An arginine stands at one end of an alanine-rich stretch of helix in 4a-hydroxytetrahydrobiopterin dehydratase from Actinomycetota, a long, charged side chain beside a run of very short ones. Together with a neighboring helix bearing two phenylalanines, this was the target site for an 88-residue minibinder.

Target sequence: MTRPQLASAEELDHWLLTHPKWKLVAGHLLLECSVPYRVSGALAAASVALADEIDHHPIMTIGFDSLRIEMWTHDKGGITELDFQLATFMDEFLATRR

Starting binder: MSEEDKEIDIEIKFKAGKNDSEMTVRITNDEIKVDLKAENEDSYYDLLESGTASLFKALRKKLSLKEAIKLLFKFFAAIREAYDEQQQ

Co-folded model of the target and the binder:
Amino acid sequence: MTRPQLASAEELDHWLLTHPKWKLVAGHLLLECSVPYRVSGALAAASVALADEIDHHPIMTIGFDSLRIEMWTHDKGGITELDFQLATFMDEFLATRR
Amino acid sequence: MSEEDKEIDIEIKFKAGKNDSEMTVRITNDEIKVDLKAENEDSYYDLLESGTASLFKALRKKLSLKEAIKLLFKFFAAIREAYDEQQQ
């Protein structure tokens, strides 16, 4: 596993610009959206293999019609490439939904 | 080993519901084709979920993480397009 480093401010700004549904809150990448429960369940299941592979797991809060996804790299105190990989994967999965 | 030296030819069939929904995914190198018959949106997400998990595992046997994820993104787009075409 490649050791991640904190993203530069420029890398983080660029990622956020290209993923406008996500925001940075208290040093964490955060997505909050309204999706059916079935969609959130499918996303969680689809994400397991990647999350386990890179040993990096999001916090997901799944409601009936709400979804909150939060991630950061705890031992680095911020955002790393692992967070970008996981968040991009989840963002692309959700993009298959209208 | 370069991407050009890795030959990928994978075909996997998926079923959802009581055999009323199905999907065939064919991956040849960096191209992906999806044939989809999803009876409803629940079946679509069942196929998307199972397809993602199975394809990731299969692709990772021969491809790097980055390469496997790139193909999964193509799968996400292809399955969505196939479903949208089904709905007209």

All structures here were computed, and each swap's effect was inferred from those predictions rather than measured. Every design changed one binder residue in the template, meaning the best binder up to that point.

Design 1 made the swap Phe56→Lys in the binder's first interface helix, where the ring lay against target Ala49 and Glu53. Against the template, it lost heavily on predicted affinity. No reliable bound arrangement emerged, perhaps because a flexible, charged chain covers the alanine poorly, even with a glutamate nearby.

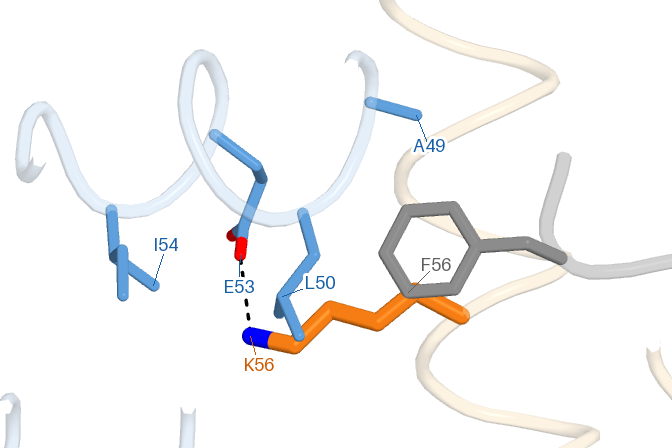
Phe56→Lys, with the old side chain in gray, the new one in orange, and target Ala49, Leu50, Glu53 and Ile54 in blue. Dashes in these pictures mark polar contacts in a single prediction; the text follows the consensus of the predictions, so the two can differ.

Design 2, Tyr45→Glu, replaced a ring on the same helix that rested on target Arg38, Val39 and Ala42. The predicted outcome was a loss of affinity. The binder's placement became uncertain, suggesting that a possible attraction to the arginine could not replace the ring's packing.

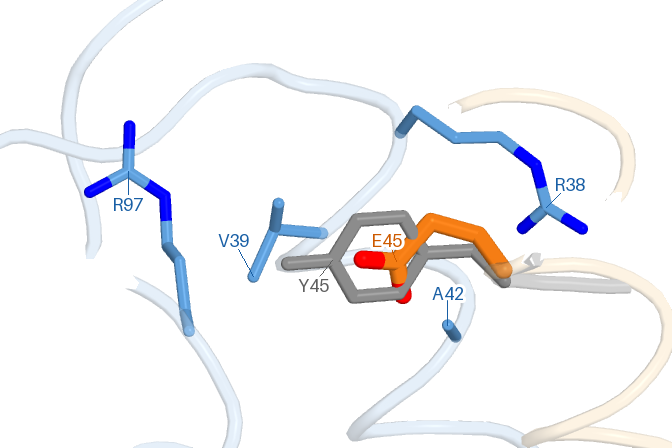
Tyr45→Glu laid onto the template's pose, with target Arg38, Val39, Ala42 and Arg97.

Design 3, Phe56→Ile, returned to the ring over target Ala49 and Glu53. This swap was expected to make the binder less potent at binding. Its contacts could not be assigned with confidence, but greasiness alone seemed insufficient here.

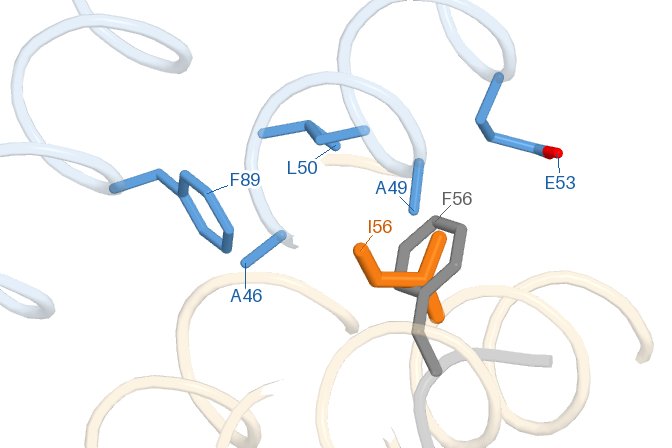
Phe56→Ile among target Ala46, Ala49, Leu50, Glu53 and Phe89.

Design 4, Leu48→Thr, changed the first-helix residue touching target Phe93. Afterward, the complex showed severely impaired binding in the prediction. There was no dependable pose, and threonine was probably too short and polar to cover the target's ring.

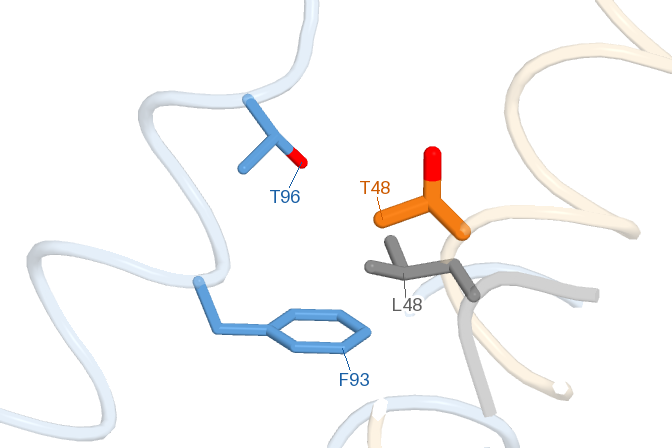
Leu48→Thr beside target Phe93 and Thr96.

Design 5, Arg60→Asn, altered a first-helix residue that leaned on target Glu53 and formed a salt bridge with it. The variant fell far behind the template on predicted affinity. Its position was unresolved, though a short, neutral amide would presumably forfeit the charge pairing.

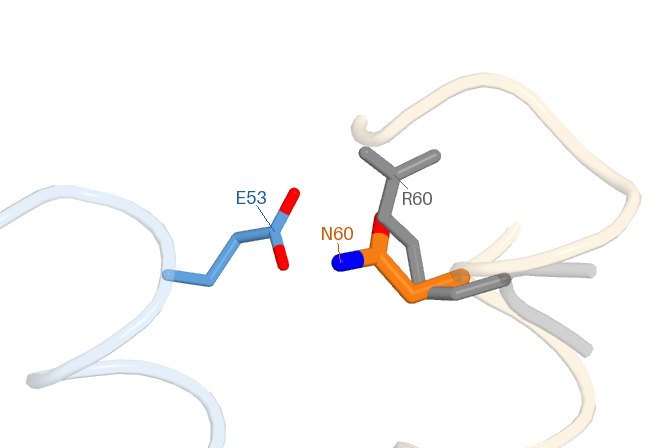
Arg60→Asn overlaid on the template's pose, near target Glu53.

Design 6, Phe76→Leu, moved to the binder's second interface helix, where the ring nestled among target Phe89, Glu92, Phe93 and Thr96. The computed result was lower affinity. No clear docking emerged, and leucine may have filled this aromatic patch less completely.

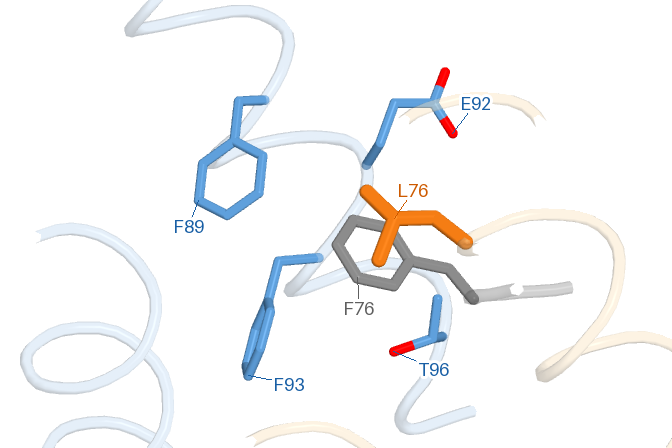
Phe76→Leu facing target Phe89, Glu92, Phe93 and Thr96.

Design 7, Leu48→Tyr, put a ring where leucine met target Phe93. It was predicted to leave the binder much weaker. The pose was doubtful, but with threonine also faring poorly, the space seemed to suit a medium-sized, nonpolar side chain.

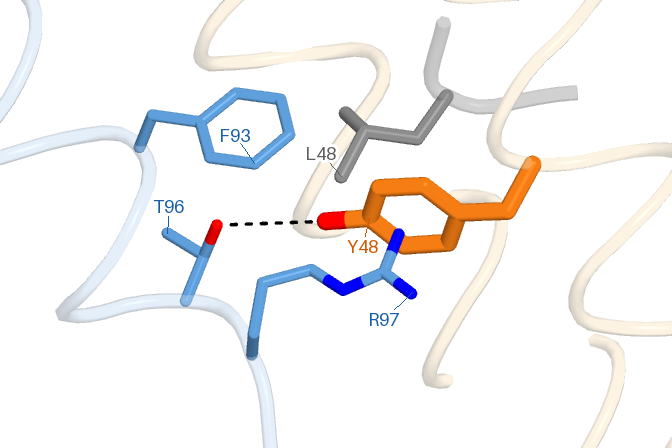
Leu48→Tyr with target Phe93, Thr96 and Arg97.

Design 8, Arg60→Val, exchanged the salt-bridge partner of target Glu53 for a small hydrophobic residue. Modelled binding deteriorated sharply, with no trustworthy pose. Like asparagine, valine lacks arginine's reach and charge, which may explain both results.

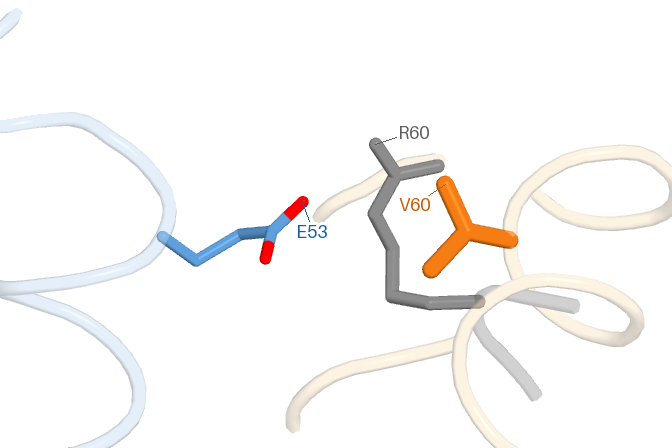
Arg60→Val opposite target Glu53.

Design 9, Phe76→His, offered a different ring to target Phe89, Glu92, Phe93 and Thr96. It trailed the template by a wide margin in predicted affinity. The binder could not be placed reliably, possibly because histidine is too small and polar to pack well against those phenylalanines.

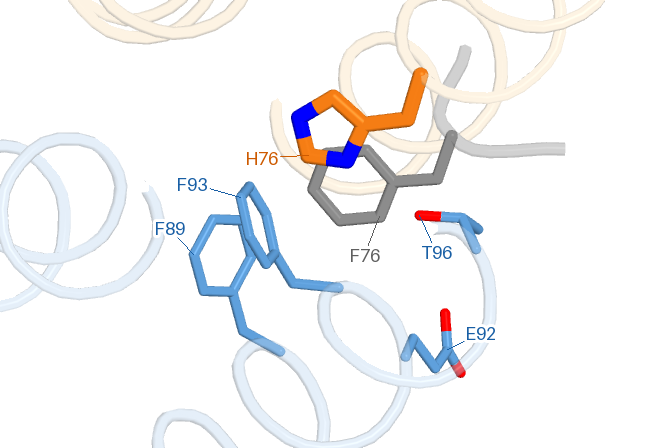
Phe76→His among target Phe89, Glu92, Phe93 and Thr96.

Design 10, Ala53→Ile, enlarged a first-helix residue that had no consistent contact with the target. The predicted outcome was a large gain of affinity. The isoleucine reached target Ala45, while binder Ile69 picked up target Phe89 and binder Phe56 let go of target Glu53. An alanine on the target leaves room above it, and the larger side chain probably filled that gap. This design became the template.

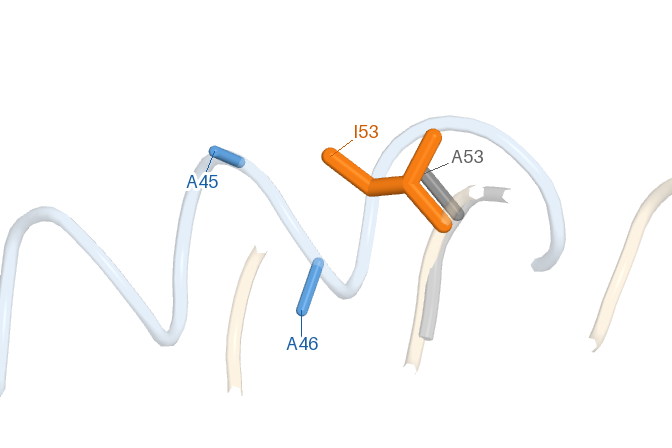
Ala53→Ile over target Ala45 and Ala46.

Design 11, Ala68→Thr, changed a second-helix residue that also lacked a steady target partner. The swap was expected to make the binder more potent at binding. Threonine made no lasting target contact either, but binder Phe56 now touched target Leu50, and binder Leu65 touched target Glu53. The benefit may have been indirect, through a shift in how the binder's helices sat. The swap joined Ile53 in the template.

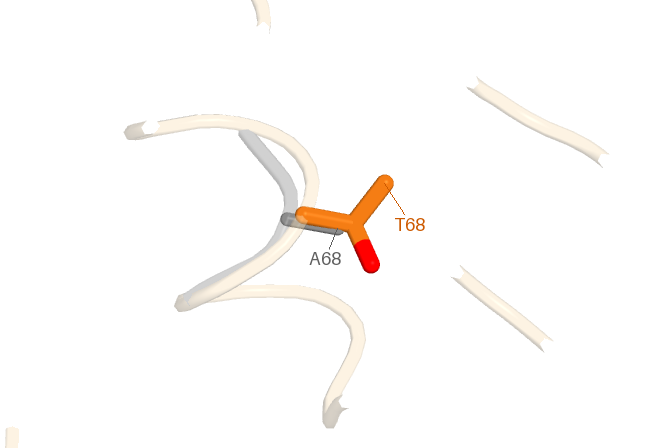
Ala68→Thr, with no target residue close enough to draw.

Design 12, Ile69→Arg, replaced a second-helix residue that in this template lay against target Leu50 and Gln85. The modelled complex showed impaired binding. Arginine stayed against Gln85 and hydrogen-bonded to its backbone but left Leu50, so the new bond apparently did not repay the lost hydrophobic contact.

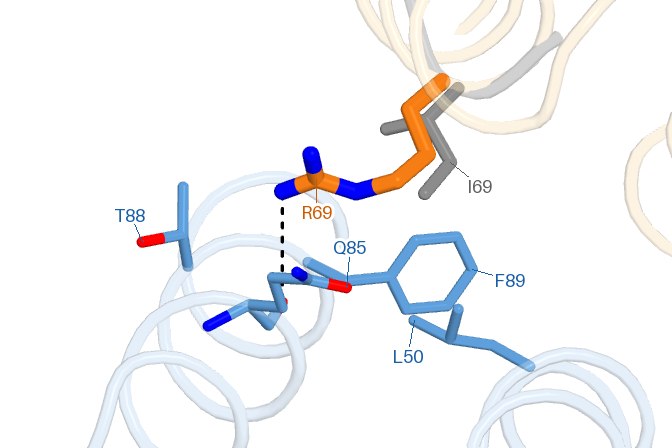
Ile69→Arg near target Leu50, Gln85, Thr88 and Phe89.

Design 13 repeated Tyr45→Glu on the updated template, where the tyrosine touched target Val39 and Arg97 and hydrogen-bonded to the latter's backbone. It lost badly on predicted affinity. Glutamate lay against target Arg38 and Arg97 and bonded to the backbone of target Arg98. Binder Tyr44 and Tyr83 also reached Arg98, and binder Thr52 met target Phe93. These additions seemingly could not make up for removing the ring from Val39.

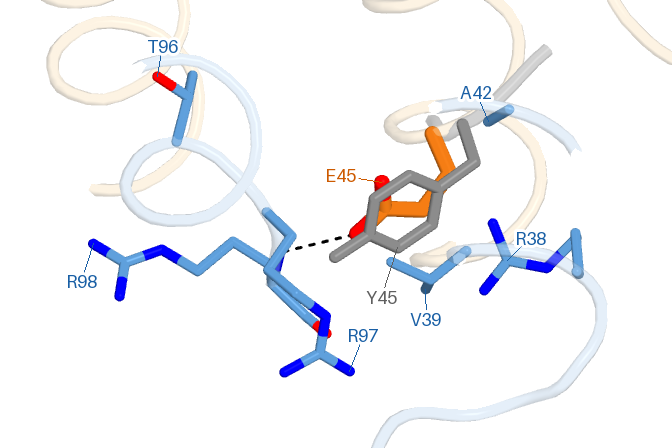
Tyr45→Glu with target Arg38, Val39, Ala42, Arg97 and Arg98.

Design 14, Tyr44→Phe, removed the hydroxyl from a first-helix residue that hydrogen-bonded to the backbone of target Thr96. The computed result was higher affinity. Phenylalanine only grazed Thr96. Binder Tyr45 and Arg60 also stopped packing against target Arg97 and Glu53, respectively, and binder Arg80 lost a hydrogen bond to the backbone of target Ala95. These contacts did not explain the gain. The swap was carried into the template.

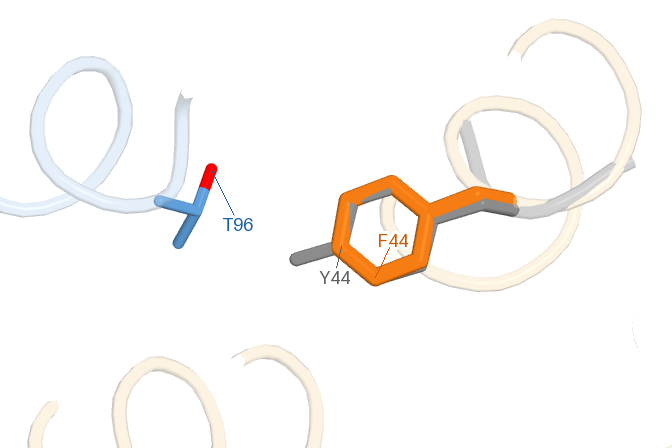
Tyr44→Phe beside target Thr96.

Design 15, Phe76→Ile, revisited the ring that still sat among target Phe89, Glu92, Phe93 and Thr96. It was predicted to weaken binding greatly. No convincing pose remained, and a chain that branches so near the backbone probably could not span the patch.

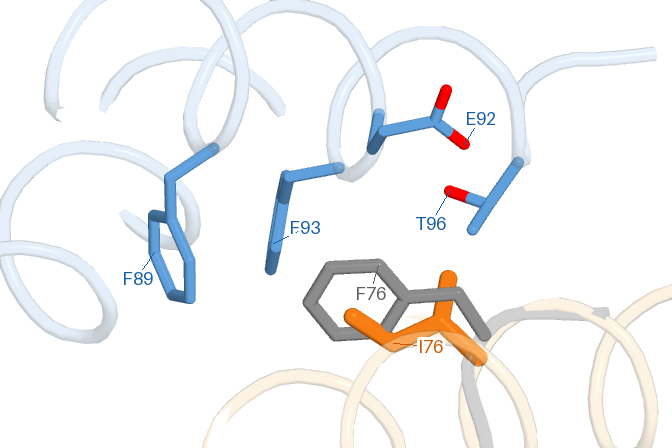
Phe76→Ile laid onto the template's pose, with target Phe89, Glu92, Phe93 and Thr96.

Design 16, Phe76→Ala, left just a methyl group facing those same target residues. Modelled binding dropped steeply. The placement was again uncertain, consistent with a hollow left where the ring had been.

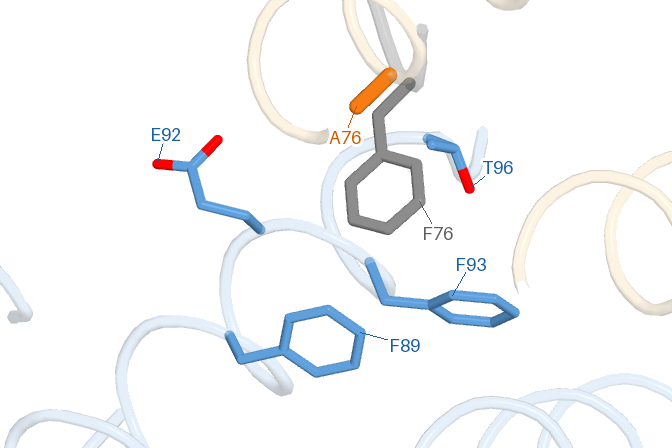
Phe76→Ala overlaid on the template's pose, facing target Phe89, Glu92, Phe93 and Thr96.

Design 17, Asp42→Glu, lengthened a first-helix acid that only brushed target Arg38. It roughly tied with the template on predicted affinity and was not kept. Glutamate made similarly faint contact, so the same charge at a peripheral position likely changed little.

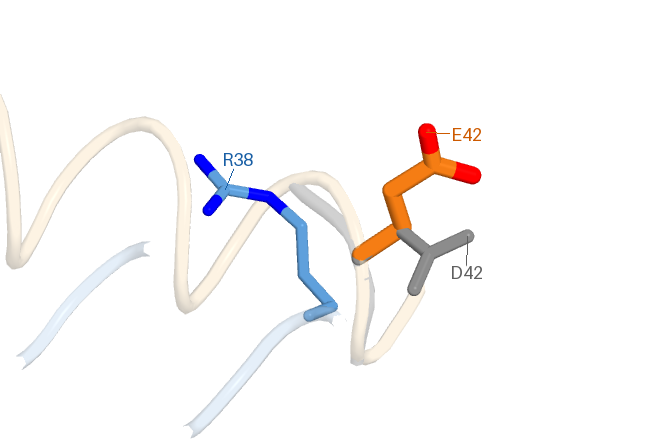
Asp42→Glu near target Arg38.

Design 18, Phe56→Val, shrank the side chain now covering target Ala49 and Leu50. The predicted outcome was a large loss of affinity. Valine touched both, plus target Glu53, but its surroundings shifted. Binder Thr52, Ile53 and Leu65 gained target Phe89, Ala49 and Ile54, respectively. Meanwhile, binder Leu65 and Ile69 both left target Leu50, and Leu65 also left target Glu53. The ring may therefore have supported its neighbors' packing as well as its own.

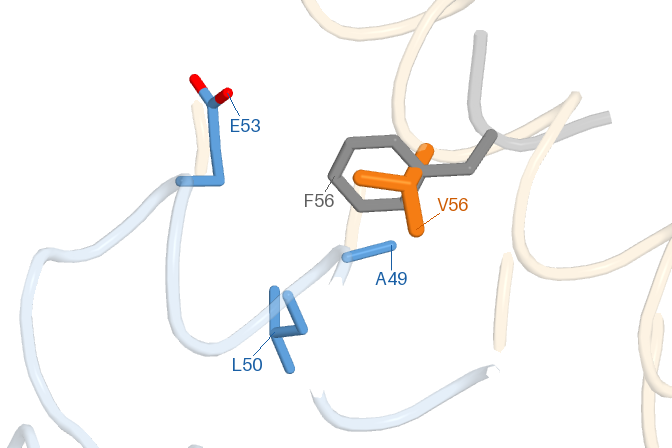
Phe56→Val against target Ala49, Leu50 and Glu53.

Design 19, Glu49→Ile, replaced a first-helix residue that formed a salt bridge with target Arg38 and lay across target Ala42 and Ala45. The swap was expected to make the binder far less potent at binding. Isoleucine kept both alanine contacts, pointing to the missing salt bridge as the likely cause.

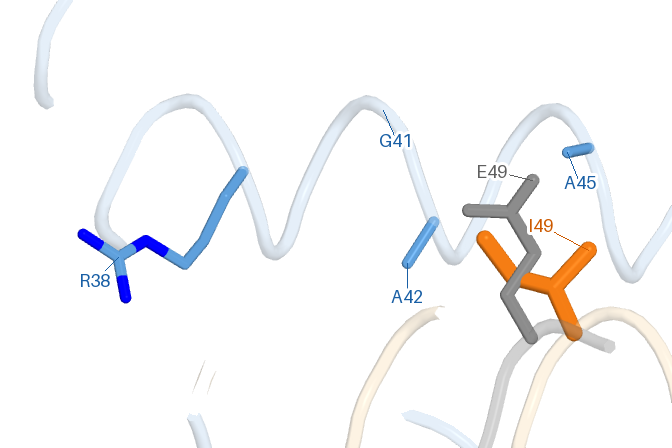
Glu49→Ile with target Arg38, Gly41, Ala42 and Ala45.

The best binder overall was design 14, carrying Ala53→Ile, Ala68→Thr and Tyr44→Phe. It had a confidently modelled interface and was predicted to bind far better than the start.

Final binder: MSEEDKEIDIEIKFKAGKNDSEMTVRITNDEIKVDLKAENEDSFYDLLESGTISLFKALRKKLSLKETIKLLFKFFAAIREAYDEQQQ

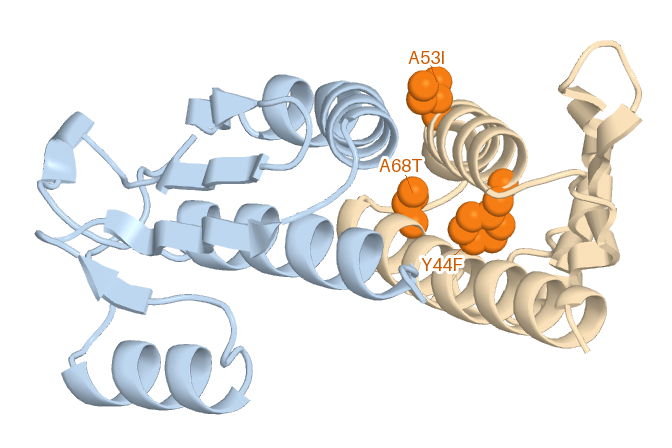
The final complex, with the target in pale blue, the binder in pale orange, and side chains that differ from the start as orange spheres.

For this target, the predictions favored a well-filled hydrophobic face flanked by salt bridges. Along the target's alanine-rich helix, that meant binder Tyr45 over target Val39 and Ala42, binder Ile53 reaching target Ala45, and the ring of binder Phe56 over target Ala49 and Leu50. On the neighboring helix, binder Phe76 covered target Phe89 and Phe93, while the medium-sized, nonpolar Leu48 and Ile69 of the binder packed alongside. At the flanks, the preferred residues were an acid at binder position 49 for target Arg38 and a long, basic side chain at binder position 60 for target Glu53. Binder Thr68 and Phe44 were also favored, for less clear reasons.

The predictions argued against shrinking the rings at binder positions 56 and 76, putting charge at 45, 56 or 69, using a small polar or bulky aromatic residue at 48, or neutralizing 49 or 60.